User: Which surface of the target does this binder cover? The target is an Enterobacterales protein containing a bacterial alpha-2-macroglobulin MG10 domain, and the sequence may be just one domain of it.

Target: MNITGYPLQAPHPSSEVLKIKRTYMDLNGNPISIDRLSSGDLVAVRLDIQADRNVPDALVVDLLPAGLELENQNLAAASASLADSAPNLAEAIQDMQQANIRHTEYRDDRFVSQVAVEEYRPVTLVYLARAVTPGKYSVPAPQVESMYIPSWRATGVTPATLEVVR

Starting binder: GFPRALKLYVKVKKILPKVPFILVQRGDEYRLVGKLPNDSDYTREVMRRVAKVVRRFGARLDVRRNRIVITLQ

Co-folded model of the target and the binder:
């Protein structure tokens, strides 16, 4: 038997089932380039996610380049649910269903959101980031994947570089 | 539209700078969703200012113990 373990699908960025697009914008909603920002500039980061099947637990991850910081850094990164929250369970579930967001985390270096994406009903997520540290940085691509079917994932396009100046 | 929803997001974030928000759009509905960090980080006066901005945009404000949701259509 030959070495038939060669996968017919090489691992690579793909958009199977899911698609994600990131757009950097000014605060008026106009697309901007981030290849040169001034320290202190505030940008809106728009993520458009779509699916051609229902993906009830899509995990969106957008790593920030080192020169940007989340404007929402006041979240505790390790906020845990307490075991004594049973009386609030129905309310918590309703709140998540109302927003169609199961979990959102703002870490120092990333935006993470778990969202339900319905077939043919795109979801747009927007968060704010601020240019802080002068320098030149690589810009990671945004990603989304199904938590239950790993091949259902997408990696978006990235401008590749950011420069922050004083 | 989207520019109007983003404008609302920015105005509300200026009033509540410590509240992490995400703007979510599905179809023609926009929701600005914030996680309130605890019940002592905002005052009645601050929330009154939020309500005034929300009303000016014709949006709906829903506030719960740990969550604020502003809906604009």
């Amino acid at each position: 038997m030959n070495i038939t373990g060669y996968p017919l699908q090489a691992p690579h960025p793909s958009s199977e089932v899911l698609k994600i697009k990131r757009t950097y914008m000014d605060l008026n909603g106009n697309p901007i380039s981030i290849d040169r920002l001034s320290s202190g500039d505030l940008v809106a980061v728009r993520l458009d996610i779509q699916a051609d099947r229902n993906v009830p637990d899509a995990l969106v991850v957008d790593l920030l380049p080192a020169g940007l910081e989340l404007e929402n850094q006041n979240l505790a990164a390790a906020s845990a649910s307490l075991a004594d929250s049973a009386p609030n369970l129905a309310e918590a579930i309703q709140d998540m269903q109302q927003a169609n967001i199961r979990h959102t985390e703002y870490r120092d270096d990333r935006f993470v959101s778990q969202v339900a994406v319905e077939e043919y009903r795109p979801v747009t997520l927007v968060y704010l980031a601020r240019a802080v540290t002068p320098g030149k940085y690589s810009v990671p691509a945004p990603q989304v994947e199904s938590m239950y079917i790993p091949s259902w994932r997408a990696t978006g396009v990235t401008p590749a570089t950011l420069e922050v100046v004083r | 539209g989207f520019p109007r929803a983003l404008k609302l997001y920015v105005k509300v974030k200026k009033i509540l700078p410590k509240v992490p928000f995400i703007l979510v759009q599905r179809g023609d509905e926009y929701r600005l969703v914030g996680k309130l960090p605890n019940d002592s980080d905002y005052t009645r006066e601050v929330m009154r200012r939020v309500a005034k901005v929300v009303r000016r945009f014709g949006a709906r404000l829903d506030v719960r113990r740990n969550r604020i949701v502003i809906t604009l259509q």

Model: It covers a largely hydrophobic surface around the target strand running from V123 to L128. The binder's first strand pairs with it, L23 and Q25 making backbone hydrogen bonds to target V126 and T124. The binder's first helix lies against target M25, L27, A44, V126 and L128, while binder I22 and V24 face a patch around target I101 and L125. Every structure and outcome here is a computational estimate, not a measurement.

User: What does Q25->S + R26->S do to the binder's first strand?

Model: The modelled interaction gets weaker. Serine 25 keeps the backbone bond to target T124 but no longer rests against it. Binder R26 hydrogen-bonds to the backbones of target N100 and A116, whereas serine only grazes the target around P122. Shorter side chains probably lose useful reach, though either change could be responsible. Neither is kept.

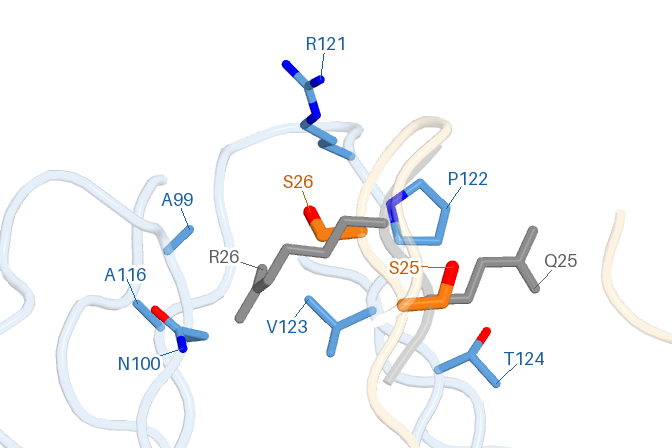
Q25->S and R26->S near target N100, A116 and T124, with old side chains gray, new ones orange and target residues blue. Here and below, any dashes link polar atoms that lie close in one sampled model; the text counts only contacts that most of the models share.

User: What about Y9->F + N38->R?

Model: This scores above the start and becomes the best design so far. In the binder's first helix, Y9 touches target V126 and L128, and phenylalanine adds Y127. A ring without a hydroxyl plausibly suits this nonpolar spot. Loop position 38 has no lasting target contact either way, but the round cannot separate the two changes.

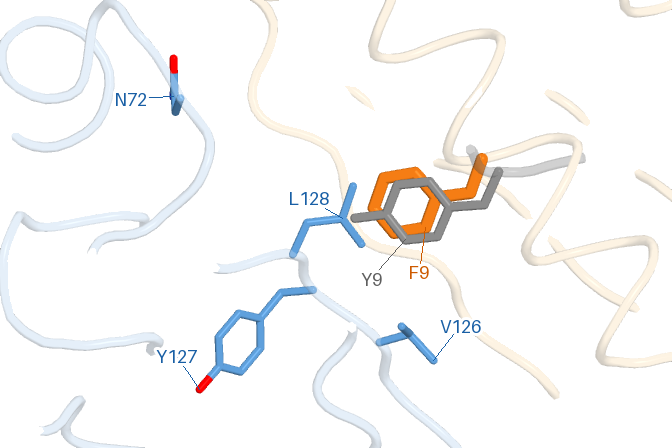
Y9->F beside target V126, Y127 and L128.

User: With those carried forward, how does K18->N + R44->D fare?

Model: It is predicted to be damaging and is dropped. Binder K18, in the loop before the first strand, lies against target N74, while asparagine meets L75 instead. Position 44, in the second helix, stays clear of the target. Both changes remove positive charge, but the contacts offer no clear cause.

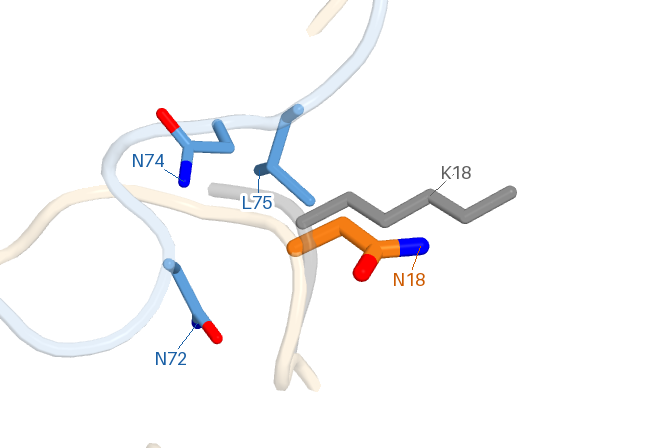
K18->N near target N72, N74 and L75.

User: And V10->I + L23->F + E29->P?

Model: The variant scores far below the best design so far. It has no reliable docked structure, so its contacts are unknown. Binder V10 ordinarily touches target L27, and L23 pairs with target V126, so extra bulk could crowd either site. Proline, which lacks a backbone NH, might also disturb the binder's second strand at position 29.

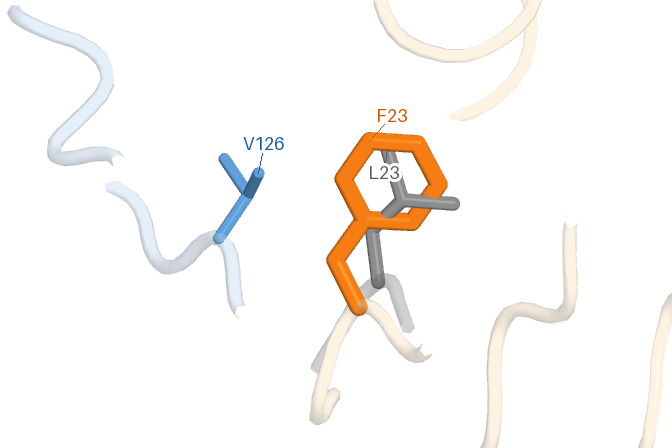
L23->F beside target V126, with the variant laid onto the earlier design's pose.

User: What happens with K18->Q + P20->V?

Model: The modelled interaction gets much weaker. Glutamine 18 still touches target N74, and valine 20 keeps proline's contact with target Y106 while adding N72. The contacts therefore do not explain the loss. Proline may help by stiffening this binder loop, but that is an inference.

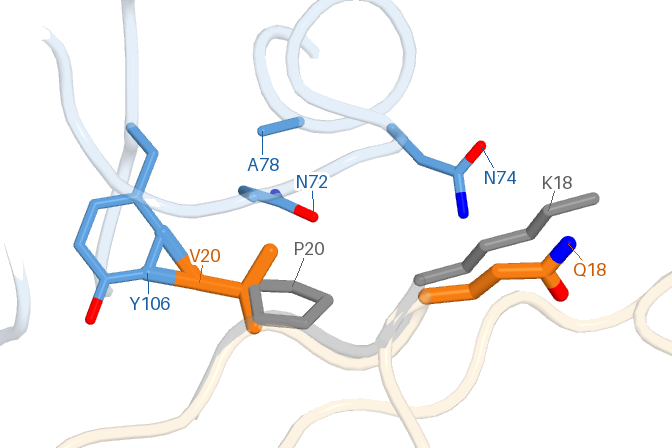
K18->Q and P20->V near target N72, N74 and Y106.

User: How about P3->Y + P17->G + R31->M?

Model: Together they are predicted to be severely damaging. In the first helix, P3 brushes target N28, whereas tyrosine rests on G29. Glycine 17 gives up a faint loop contact with target N72, and second-strand position 31 moves from target Q98 to A99. The binder shifts, and its L6 loses target L27 and A44. That lost hydrophobic contact may matter, though it cannot be traced to one change.

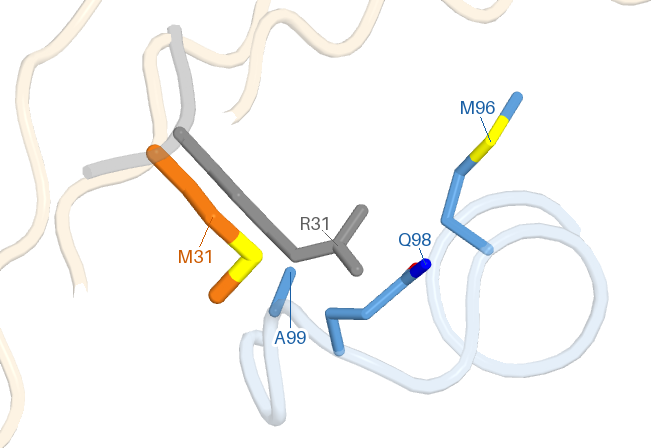
R31->M near target M96, Q98 and A99.

User: What comes of R26->K + V69->F?

Model: It scores far below the best design so far. Lysine keeps the positive charge and the contact with target V123, but loses the hydrogen bond to the target's A116 backbone. Arginine's longer, branched tip may be needed to make it. Position 69, in the fourth strand, is off the interface, though a large ring there could strain the binder's fold.

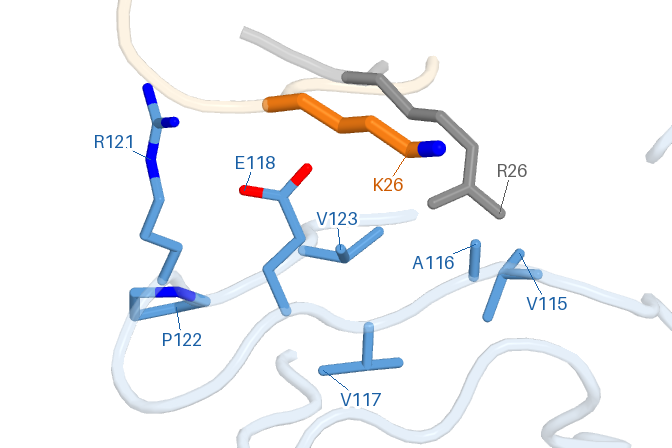
R26->K near target A116 and V123.

User: What if K18->N + L23->F are combined?

Model: The modelled interaction weakens. Asparagine 18 loses the contact with target N74. Phenylalanine 23 preserves both the backbone bond and the side-chain contact with target V126, and binder R26 gains a bond to the target's N100 backbone. The ring can thus fit in the model, so crowding there is a doubtful explanation for the earlier triple change.

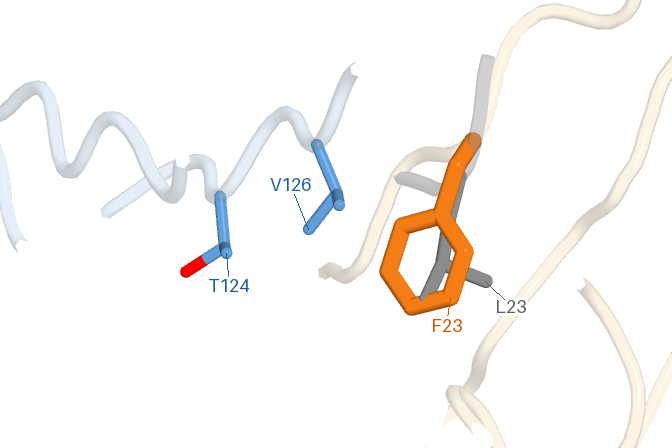
L23->F beside target T124 and V126.

User: And F9->W + R26->A?

Model: This pair is predicted to be very damaging. Tryptophan touches the same target residues as phenylalanine, V126 through L128. Alanine loses target A116 and V123 and just skims P122. The binder moves, and its L6 leaves target A44. New salt bridges, from binder K13 to target E71 and binder R65 to target E91, do not make up the difference.

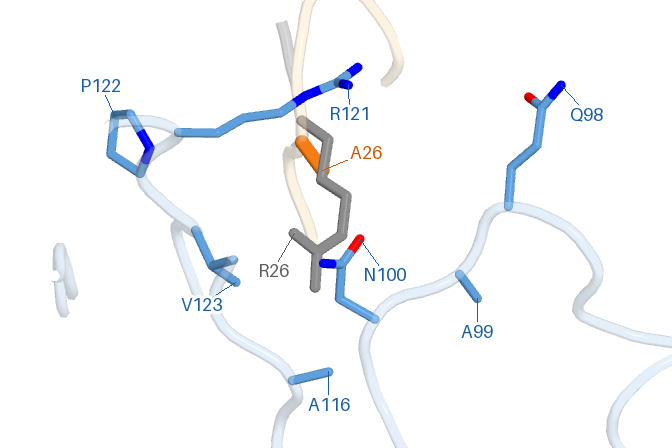
R26->A near target A116, P122 and V123.

User: How does K13->R + R26->E do?

Model: It falls far below the best design so far in score, and no dependable complex is predicted. Binder K13, in the first helix, had bonded to the target's E71 backbone and touched L128. Glutamate at 26 reverses the charge and cannot donate hydrogen bonds to backbone carbonyls as arginine can. That is a plausible cause, although the change at 13 may contribute.

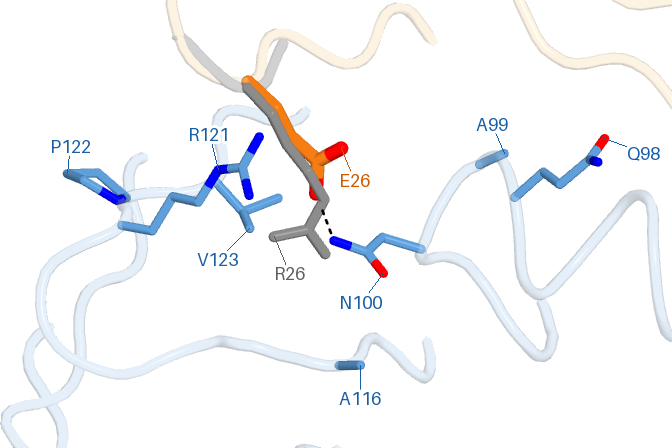
R26->E near target N100, A116 and V123.

User: What about P17->S + R26->Q?

Model: The modelled interaction is weaker, and the pair is dropped. Serine 17 loses proline's light touch on target N72, and the binder shifts. Glutamine 26 stays against target V123 without bonding to A116, which again suggests that covering V123 is only part of arginine's role.

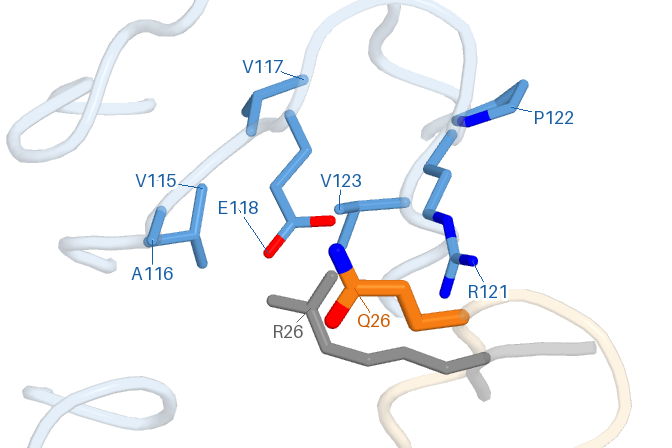
R26->Q near target A116 and V123.

User: What is the result of F21->L + I22->V + R67->L?

Model: The set is predicted to be advantageous and becomes the best design so far. In the first strand, F21 has no persistent target contact, and leucine grazes target N72. I22 touches target I101, T104, F111 and L125, while valine retains only F111. Fourth-strand position 67 loses its salt bridge to target D95. The gain comes despite these lost contacts. The binder repositions, so smaller side chains may let it settle better, but no single change can take the credit.

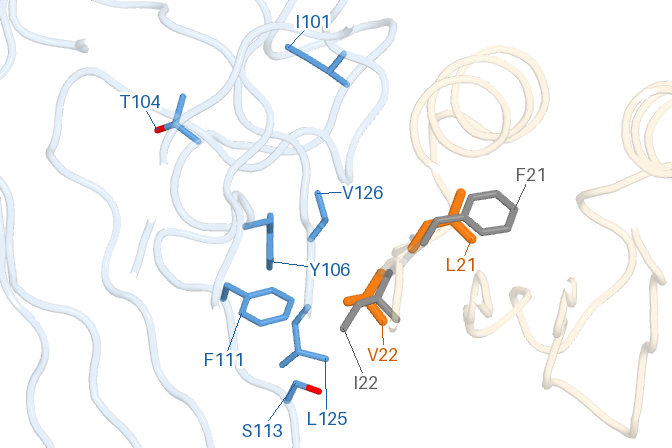
F21->L and I22->V near target I101, Y106, F111 and L125.

User: Building on that design, what does K18->G + P20->A + D39->E do?

Model: It scores below the best design so far. Position 18 trades a faint contact with target N72 for one with N74, position 20 moves from target N72 to Y106, and loop position 39 stays away. As the binder shifts, its V24 gains target I101 and its R26 gains target N100. A floppier loop might outweigh those additions.

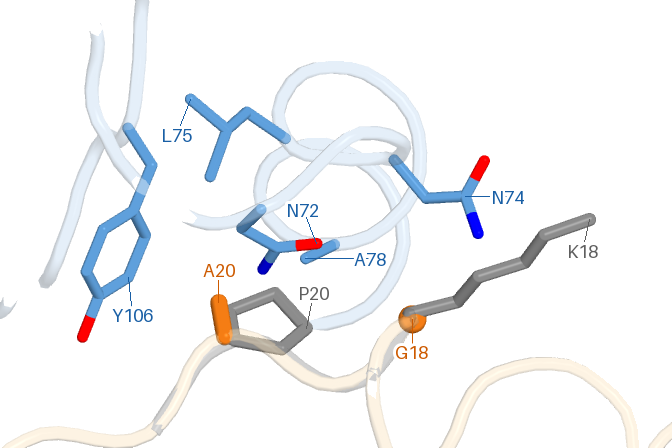
K18->G and P20->A near target N72, N74 and Y106, with the old binder laid onto the new pose.

User: And L23->V + Q25->M?

Model: The modelled interaction becomes far weaker, with no trustworthy placement of the binder. These two positions had paired with target V126 and T124. Both new residues can still make backbone hydrogen bonds in principle, so side-chain shape may matter to the pairing, but there are no new contacts to check that against.

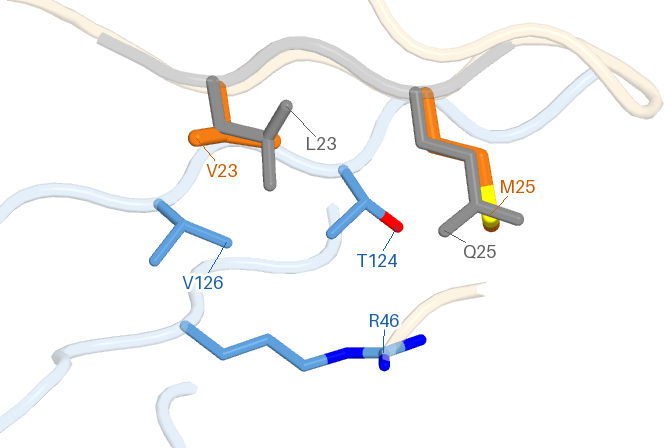
L23->V and Q25->M near target R46, T124 and V126, with the variant laid onto the earlier design's pose.

User: How does K13->A + E29->V turn out?

Model: The modelled interaction gets stronger, and both changes carry forward. Alanine gives up lysine's contacts with target E71 and L128. The binder shifts, and the backbones of its A13 and L16 now hydrogen-bond to target N72, perhaps because a small side chain allows a closer approach. Position 29 remains off the interface, though valine's liking for strands could help the fold.

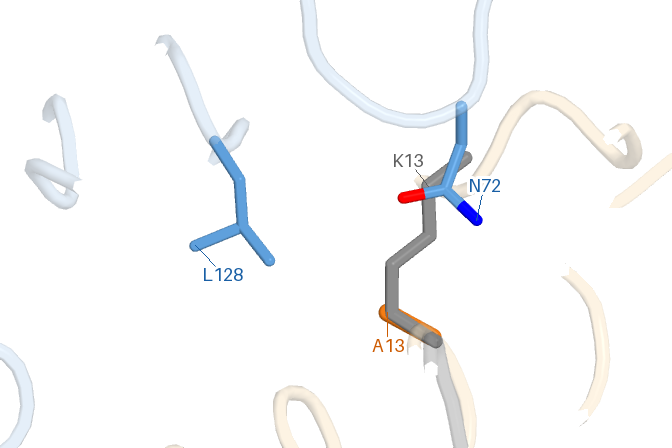
K13->A near target N72 and L128, with the old binder laid onto the new pose.

User: What about V19->A + R26->K + R31->P?

Model: It is predicted to be highly damaging and is not kept. Lysine 26 bonds to target Q98 and N100, replacing arginine's bonds to the target's A99 and A116 backbones and its contact with V123. Loop position 19 still brushes target N72, and position 31 still touches target A99, though proline may distort that strand. Binder Q25 gains contact with target T124, while binder F2 loses target R46.

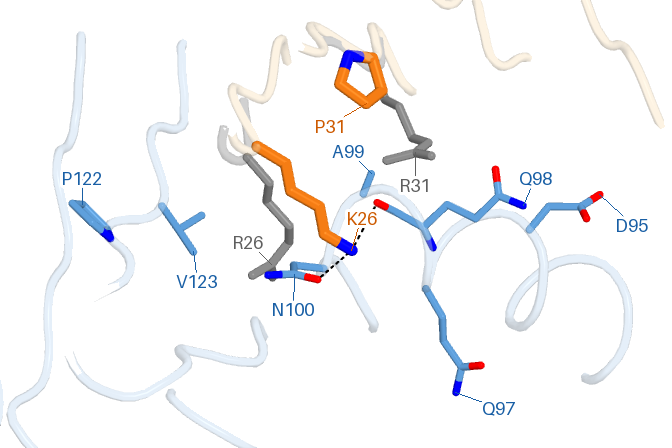
R26->K and R31->P near target Q98, A99, N100 and V123.

User: Which design is best overall?

Model: The one carrying Y9->F + K13->A + F21->L + I22->V + E29->V + N38->R + R67->L. It scores far above the start, and its interface is predicted with confidence.

Final binder: GFPRALKLFVKVAKILPKVPLVLVQRGDVYRLVGKLPRDSDYTREVMRRVAKVVRRFGARLDVRRNLIVITLQ

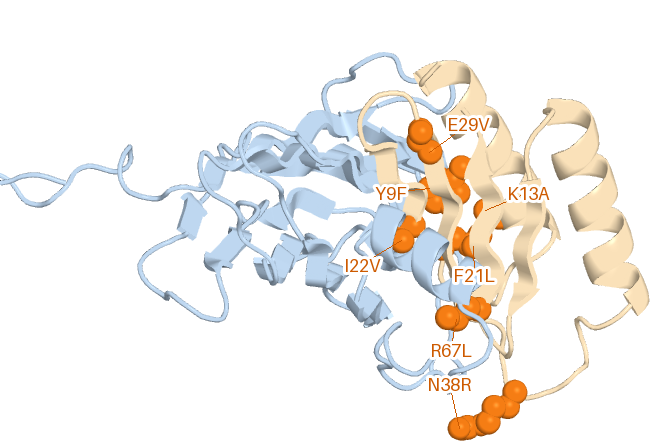
The final complex, with the target pale blue, the binder pale orange and side chains that differ from the start as orange spheres.

User: So what does this target want from a binder?

Model: The predictions favor a strand paired with target T124 and V126, with leucine at binder position 23 and glutamine at 25. Valines at 22 and 24 cover target I101, F111 and L125. Alongside, they favor a hydrophobic helix face, with binder F2, L6, F9 and V10 covering target M25, L27, A44 and V126 through L128. A small residue at 13 accompanies backbone bonds to target N72, and binder L67 ends up against target L82.

Arginine at 26 is the most consistent preference. Every variant replacing it scores lower, and none shows its bond to the target's A116 backbone. The predictions also argue against replacing binder K18, P17 or P20, or putting proline in the second strand. All these changes come in combinations, so each preference is an inference. Extra contacts or salt bridges alone do not ensure stronger predicted binding.